Mutating an antibody Fv against an excisionase family DNA binding protein

The target is an excisionase family DNA binding domain-containing protein from Bacteroidales, possibly just one domain of it.

Target sequence: MLNEEVLKIVLNDKTFGQREAATIVGGRGRLFRLVGSGAIRAEKKPANRQNGRWYCNAFDVLKHAALK

Starting Fv, with the heavy chain (HC) and light chain (LC) each numbered sequentially: VH: EVQLQQSGAELARPGASVKLSCKASGYTFTDYDMQWVKQRPGQGLEWIGAIDLEGGFTRYIQNFKGKATLTADKSSSTAYMQLSSLASEDSAVYYCAREEFYGYRIALDYWGQGTSVTVSS VL: DIVMTQSPASLSMAIGEKVTIRCITSTDISKYLNWYQQKPGEPPKLLISEASKLQPGVPSRFSSSGYGTDFVFTIENMLSEDVADYYCLQTDGWPDTFGGGTKLEIK

Computed backbone of the complex, before any changes:
Amino acid sequence: MLNEEVLKIVLNDKTFGQREAATIVGGRGRLFRLVGSGAIRAEKKPANRQNGRWYCNAFDVLKHAALK
Amino acid sequence: EVQLQQSGAELARPGASVKLSCKASGYTFTDYDMQWVKQRPGQGLEWIGAIDLEGGFTRYIQNFKGKATLTADKSSSTAYMQLSSLASEDSAVYYCAREEFYGYRIALDYWGQGTSVTVSS
Amino acid sequence: DIVMTQSPASLSMAIGEKVTIRCITSTDISKYLNWYQQKPGEPPKLLISEASKLQPGVPSRFSSSGYGTDFVFTIENMLSEDVADYYCLQTDGWPDTFGGGTKLEIK
Repeated sequence: MLNEEVLKIVLNDKTFGQREAATIVGGRGRLFRLVGSGAIRAEKKPANRQNGRWYCNAFDVLKHAALK
Repeated sequence: EVQLQQSGAELARPGASVKLSCKASGYTFTDYDMQWVKQRPGQGLEWIGAIDLEGGFTRYIQNFKGKATLTADKSSSTAYMQLSSLASEDSAVYYCAREEFYGYRIALDYWGQGTSVTVSS
Repeated sequence: DIVMTQSPASLSMAIGEKVTIRCITSTDISKYLNWYQQKPGEPPKLLISEASKLQPGVPSRFSSSGYGTDFVFTIENMLSEDVADYYCLQTDGWPDTFGGGTKLEIK
């Protein structure tokens, strides 16, 4: 049986890249809406480029999963 | 300047396979995804799938699973699409297109010139 | 899949007239709609991203508006060089889907 508090701690230390995160939440626009609202915490790398890639908090991404 | 140079026209028999190429220049190849689009003569645009060059993931629309295989060679900045088990409905022009994916924008901003595939019966 | 209903399928307009093309989506796609122009023998060209943002170098007579499910593309003062096929594309939900296209001709 998985402990929810342990999962939250572990997953909050992990990220998904933007394509994988978009796959999990069911769309690229959907991902950006969730990031823009703060529902998914994310970091852009490199931060000083407009064409950087987003790395999304794994716990937040999985909380909004819409696979299939 | 951003350029996507696609390989030349293909003539193939039913049941054969072809491998189309799309060579990128003028930008950092792995910073963008590459997408592929089909257009039959006189018909609209049909999305095939995409390859994420950073993460290595490929995704295909259902109709192209098992038909199309997307790969890439980072050292030559070239993306590939292999079409298998060719049939007459695969006769079309195939485009590669770069996906702009920054600043909350999602757009196919640069396109290759297209590669014509003709499957003769 | 998100269904994109683009209308009209074809349109004949005189030089100087206003062109209106619509794209209606089966689900709310926010602003994640793009418009493309395709002239005969050429690849599609991106005109508008994020429902309303004109790409650099695209003439100001092109515009678009909309949010959610109902999007409108407009050409003010049609010119002969605007003869082309036009497509909407949604990039909100997997998989990406194109509208059926609009063939624009001179009357």

All structures and outcomes here come from computation, and none was measured in an experiment.

The first candidate, HC D33E/E54W/F101E, is a poorer predicted binder than the starting design, which stays as the reference. In the reference, HC D33 forms a salt bridge with target R19, HC E54 forms one with target R53, and HC F101 in CDR-H3 rests against target Q18, R28 and F32. The mutations lengthen one acid, remove another and replace an aromatic ring with a charge. Any of these could hurt, but they come together and the model cannot place the candidate reliably, so the blame can't be assigned.

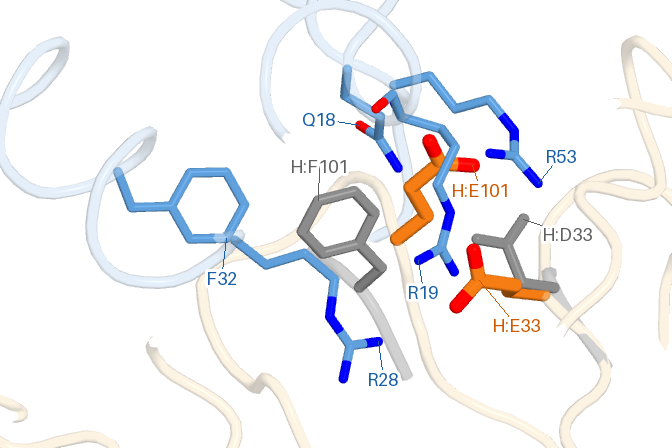
HC F101E and D33E laid onto the reference pose near target Q18, R19, R28, F32 and R53, with old side chains in gray, new ones in orange and target residues in blue. Here and below, any dashes link polar atoms that lie close in one sampled model; the discussion ignores those that don't recur across predictions.

HC R105S leaves predicted affinity about where it was, and the reference is unchanged. This CDR-H3 arginine only grazes target F32, and the serine has no consistent partner. The pose does shift: HC E100 gains a hydrogen bond to target N51 and HC F101 reaches target G52 and R53, while HC D33 and D52 lose contacts with target R19 and HC E99 loses its packing on target R28. The gains and losses may roughly cancel.

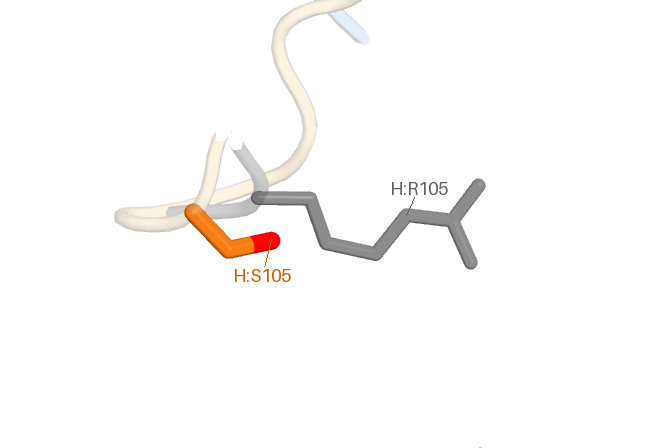
HC R105S, with the old binder laid onto the new pose and no target residue close enough to draw.

LC D92F outperforms the reference in silico and takes its place. The aspartate in CDR-L3 makes backbone hydrogen bonds with target R28, G29 and R30, plus a salt bridge with target R33. Phenylalanine keeps the backbone bonds to G29 and R30 and spreads its packing from G29 onto R30 and R33. Nearby, LC T91 picks up target R28 and LC S30 slips off target R33. Arginine has a long aliphatic stem and a flat head that both suit an aromatic ring, and that packing seems to be worth more here than the salt bridge.

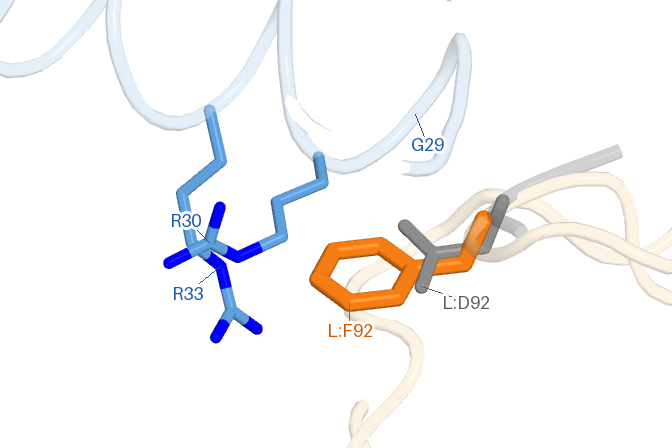
LC D92F beside target G29, R30 and R33.

With HC Y32D, predicted affinity falls, so the mutation is dropped. Both the tyrosine and the aspartate at this CDR-H1 position only brush target R19, and no salt bridge appears. The losses are elsewhere: the backbone hydrogen bond from HC F101 to target Q18, the packing of HC Y102 on target N51, and that of LC Y32 on target F32. The tyrosine may help hold the neighboring CDR-H3 in position.

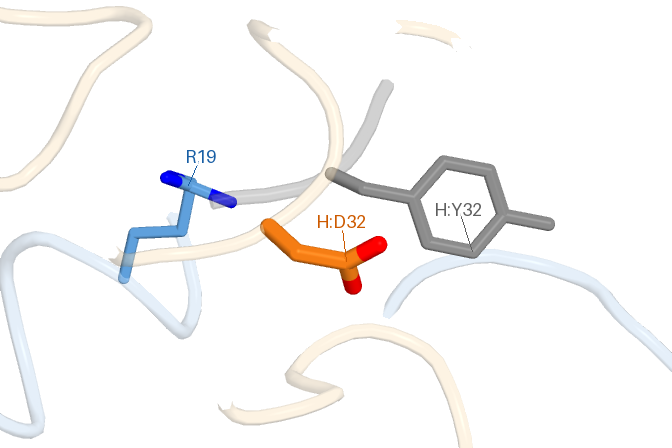
HC Y32D near target R19.

HC I106L is computed to be unfavorable and is not kept. The CDR-H3 isoleucine sits against target R28 and F32, whereas the leucine candidate has no trustworthy pose. The two side chains match in size and are similarly hydrophobic, so the likely issue is shape: isoleucine branches next to the backbone and leucine one carbon farther out.

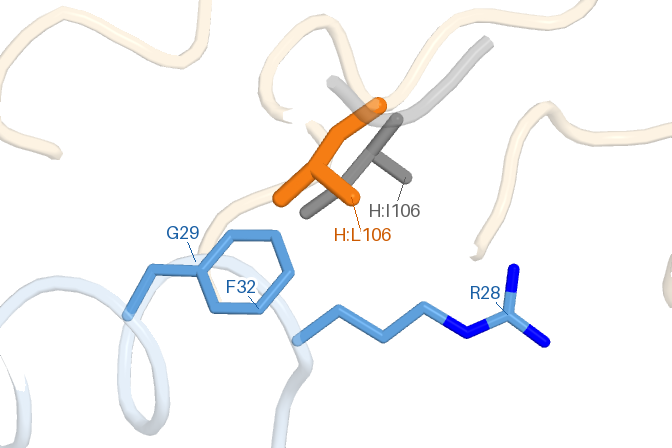
HC I106L with target R28, G29 and F32.

By the model, HC D33Y is far less likely to bind than the reference. The CDR-H1 aspartate both packs on target R19 and pairs with its charge, and with tyrosine the model finds no dependable arrangement. Losing the charge and adding bulk are both plausible causes. Trading an acid for a ring next to an arginine pays at LC 92, but that does not carry over to this site.

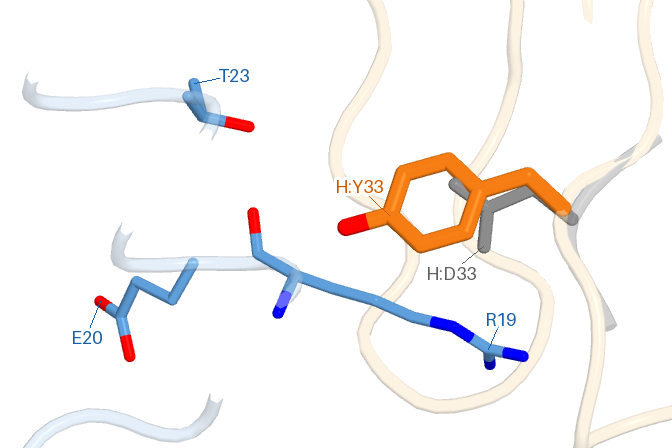
HC D33Y laid onto the reference pose, with target R19, E20 and T23.

HC Y104L underperforms in silico and is set aside. The tyrosine in CDR-H3 lies against the aromatic target residues F32 and W54, while leucine makes no lasting contact. HC E100 and F101 gain backbone hydrogen bonds to target R28, and LC W94 reaches target A22, but HC F101 comes off target A22 and F32 and HC E99 stops packing on R28. Probably the cost comes from leaving the aromatic patch less covered, with nothing adequate in exchange.

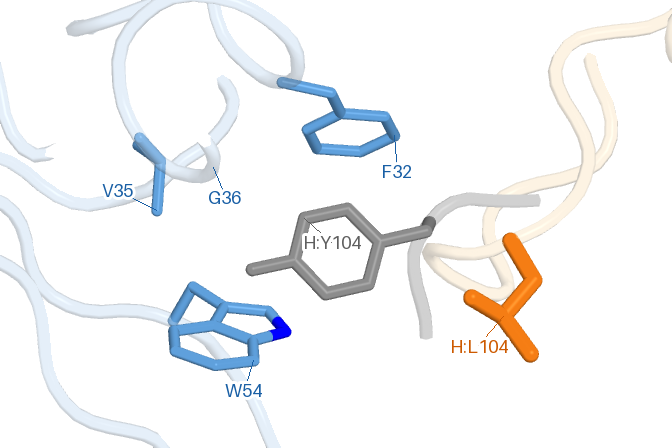
HC Y104L with target F32, V35, G36 and W54.

Predicted affinity falls sharply with HC I106E, and the reference stands. The isoleucine's packing on target R28 and F32 is replaced by no clear binding mode at all. An acid near R28 might look attractive, but that arginine already pairs with HC E99 and LC D96. Another carboxylate would probably crowd like charges together and make a poor neighbor for F32.

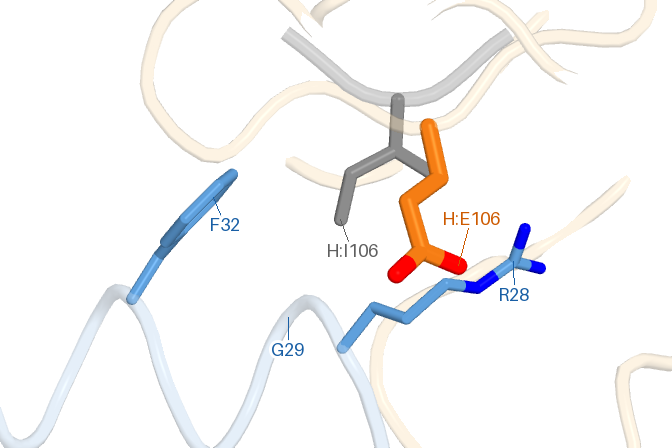
HC I106E laid onto the reference pose, with target R28, G29 and F32.

The combination of HC Y104T/I106D and LC S30Y is a poorer predicted binder and is discarded. It removes the tyrosine that covers target F32 and W54 and the isoleucine that covers target R28 and F32, and it enlarges a CDR-L1 serine that only skims target R33. The resulting pose is too uncertain to interpret. The outcome agrees with the earlier mutations at HC 104 and 106, but says nothing about LC S30Y alone.

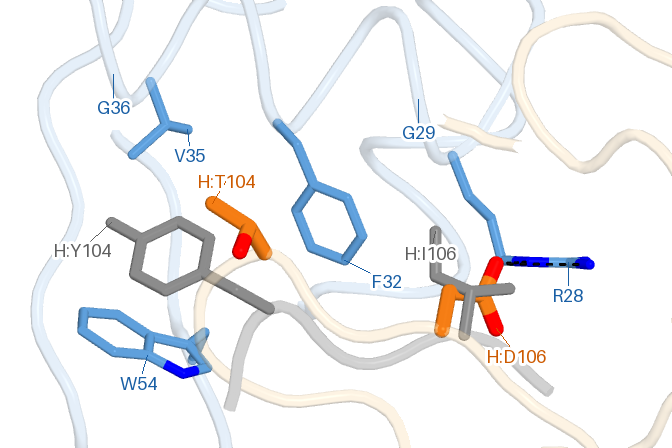
HC I106D and Y104T with target R28, G29, F32, V35, G36 and W54.

HC T30A is computed to be roughly neutral and is not carried forward. The CDR-H1 threonine has no regular contact with the target, the alanine just grazes target R19, and HC Y104 adds some packing on target G36. This position appears to be peripheral.

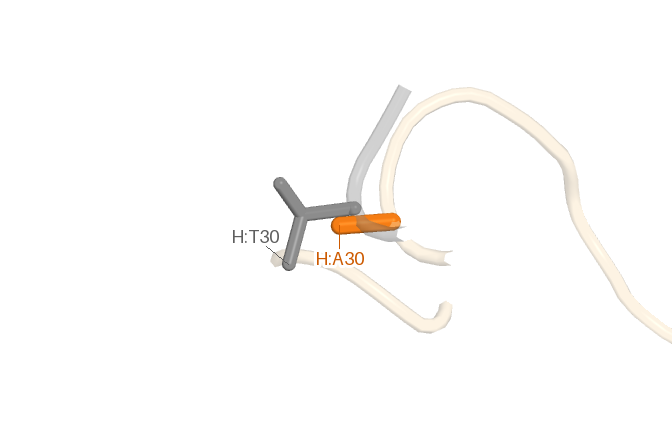
HC T30A, with no target residue close enough to draw.

LC W94Y is a better predicted binder and becomes the reference, joining LC D92F. Tryptophan and tyrosine at this CDR-L3 position both make a backbone hydrogen bond with target G26 and pack on target G26, G27 and R28. The only other difference is that LC T91 stops packing on R28. The smaller ring might fit the glycine loop more comfortably, but the contacts don't explain the gain.

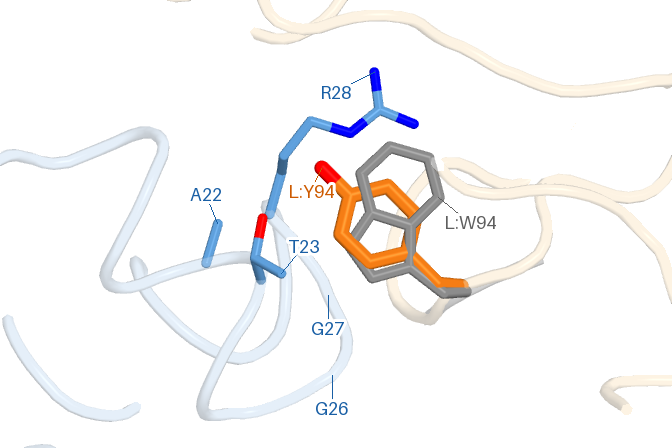
LC W94Y with target A22, T23, G26, G27 and R28.

Predicted affinity rises with HC G103D/Y104S plus LC T91L, and all three go into the new reference. HC G103 hardly reaches target Q50, but the aspartate packs on target F32, K44 and W54 and forms a salt bridge with K44. HC 104 gives up the tyrosine's packing on target F32, V35 and W54, and as serine it lies against target Q50 and hydrogen bonds to its backbone. LC L91 keeps the threonine's backbone bond with target G29, and LC F92 gains one with target R28.

The two CDR-H3 positions appear to change jobs, with 103 taking over the aromatic patch and 104 moving to the Q50 loop. That could be why the tyrosine is dispensable here but not in HC Y104L, where nothing takes its place. None of the three mutations is tested alone, so the credit belongs to the set.

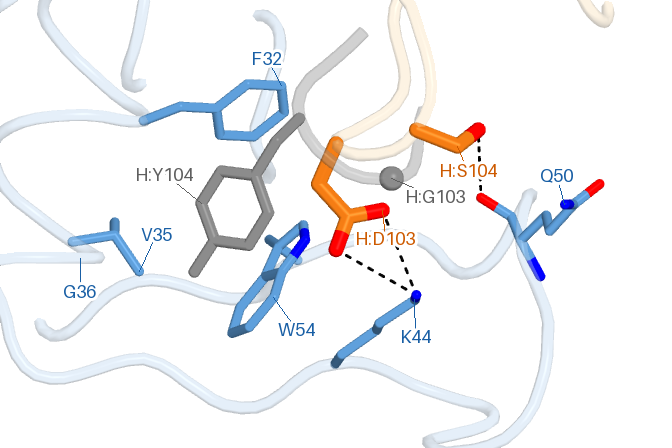
HC G103D and Y104S with target F32, V35, G36, K44, Q50 and W54.

HC L53P/F101Y/S104N is computed to be strongly unfavorable and goes no further. In CDR-H2, the leucine has no stable contact and the proline only brushes target R19. At HC 101, tyrosine keeps the backbone bond to target Q18 and the packing on Q18, R19 and R28, but loses target A22 and F32. At HC 104, asparagine touches F32 and abandons Q50. LC F92 also loses its backbone bond with target R28, and LC Y94 comes off A22. The added hydroxyl, the lost Q50 bond and a proline-stiffened loop are all suspects that can't be separated.

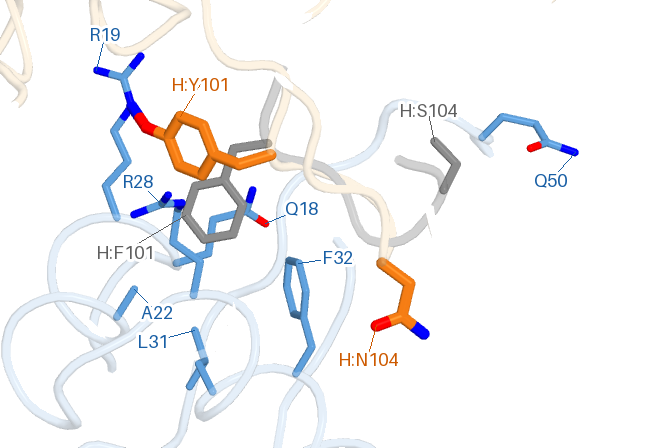
HC F101Y and S104N with target Q18, R19, A22, R28, L31, F32 and Q50.

LC Y32I is a much poorer predicted binder, so the tyrosine stays. Its ring in CDR-L1 packs on target G29, which isoleucine scarcely reaches. Glycine leaves the start of this target helix exposed, and a flat ring can probably lie against it in a way that a shorter, branched side chain cannot. Such a small contact change may not account for the whole drop.

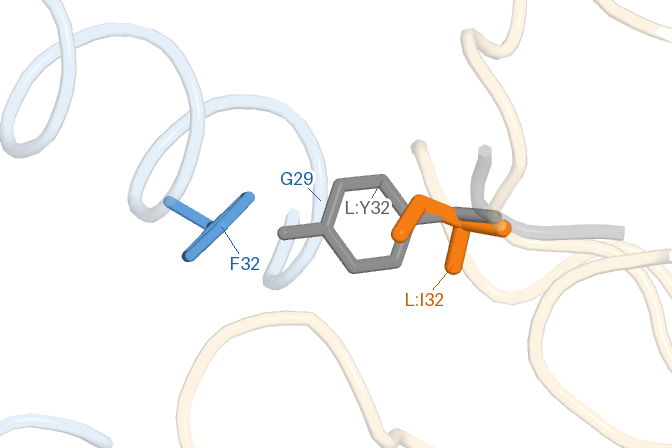
LC Y32I with target G29 and F32.

HC F101L is less likely to bind, by the model, and is not adopted. Phenylalanine spans target Q18, R19, A22, R28 and F32 and makes a backbone hydrogen bond to Q18. Leucine retains only the packing on Q18 and F32. It seems too small to fill the space between these helices, and the candidates carrying glutamate or tyrosine here, though mutated elsewhere too, offer no better alternative.

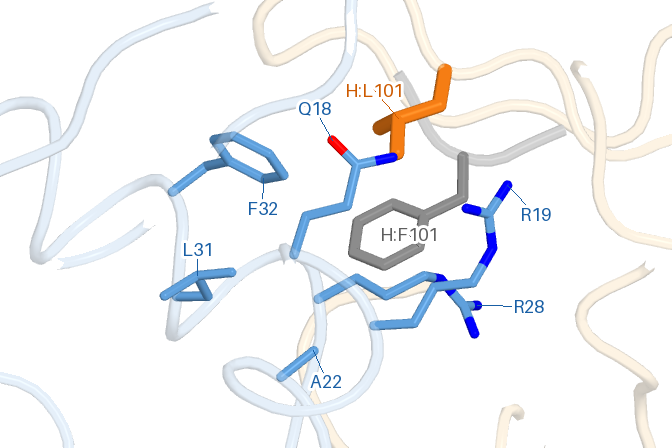
HC F101L with target Q18, R19, A22, R28, L31 and F32.

HC E99T underperforms badly in silico, leaving the reference in place. The CDR-H3 glutamate packs on target R28 and forms a salt bridge with it. Threonine, short and neutral, makes no persistent contact, and the Fv adopts a different pose. This suggests that the charge pair helps set the orientation of the whole complex.

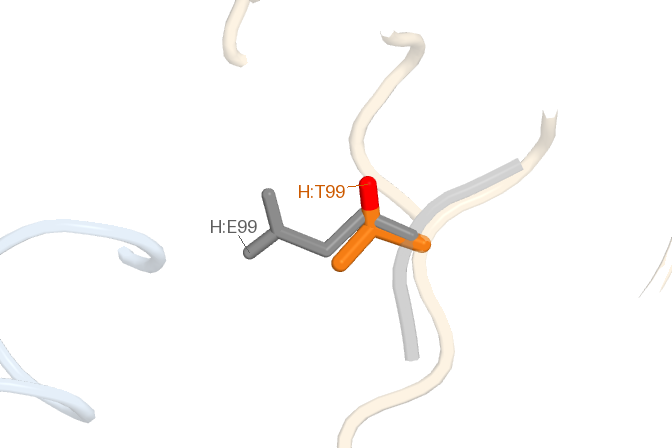
HC E99T, with the old binder laid onto the new pose and no target residue close enough to draw.

For HC I106S, predicted affinity falls steeply, and the isoleucine is retained. Serine exchanges the packing on target R28 and F32 for a hydrogen bond to R28. LC Y32 and L91 also gain contacts with R28, but L91 loses its backbone bond with target G29 and HC D31 loses its backbone bond to target R53. The new contacts apparently can't replace a well-fitted hydrophobic side chain. With leucine and the acids also faring worse, both shape and nonpolar character seem to matter.

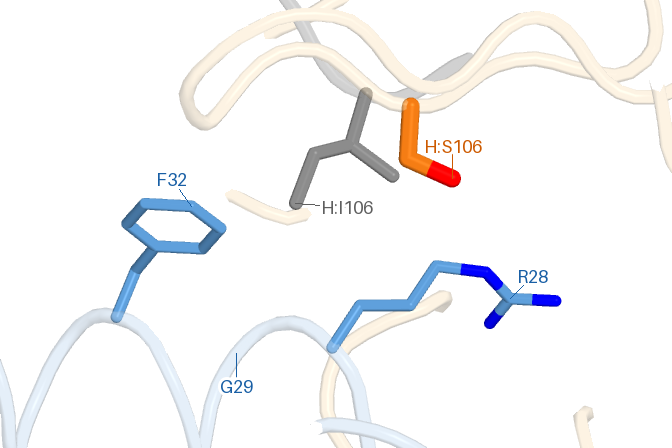
HC I106S with target R28, G29 and F32.

The best design overall carries HC G103D/Y104S and LC T91L/D92F/W94Y. It is a far better predicted binder than the starting Fv, although its modelled interface is only moderately certain.

Final sequence: VH: EVQLQQSGAELARPGASVKLSCKASGYTFTDYDMQWVKQRPGQGLEWIGAIDLEGGFTRYIQNFKGKATLTADKSSSTAYMQLSSLASEDSAVYYCAREEFYDSRIALDYWGQGTSVTVSS VL: DIVMTQSPASLSMAIGEKVTIRCITSTDISKYLNWYQQKPGEPPKLLISEASKLQPGVPSRFSSSGYGTDFVFTIENMLSEDVADYYCLQLFGYPDTFGGGTKLEIK

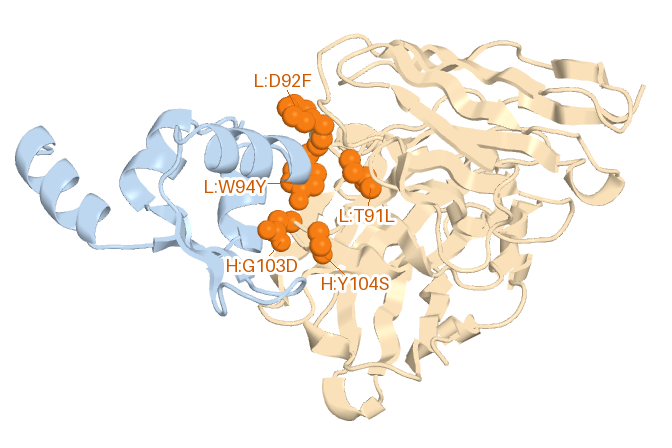
The whole final complex, with the target in pale blue, the binder in pale orange and the side chains that differ from the start as orange spheres.

The predictions favor a binder that meets this arginine-rich surface with precisely placed acids and close packing. Target R28 is central, pairing with HC E99 and LC D96, while target R19 pairs with HC D33 and D52. Beside these, the model prefers phenylalanine at HC 101, reaching from target Q18 to F32, and isoleucine at HC 106 against target R28 and F32. The target's G26 to R33 stretch favors backbone hydrogen bonds from CDR-L3 and aromatic rings at LC 32, 92 and 94, with LC D28 supplying an acid for R33. Aspartate at HC 103, facing target F32, K44 and W54, and serine at HC 104, facing target Q50, are favored as a set with LC L91.

The computed results argue against removing the acids at HC 33 and 99, putting polar or differently branched side chains at HC 106, and replacing the rings at HC 32, HC 101 or LC 32 with smaller groups. They also discourage uncovering target F32 and W54 without a substitute, or adding an acid merely because an arginine is nearby.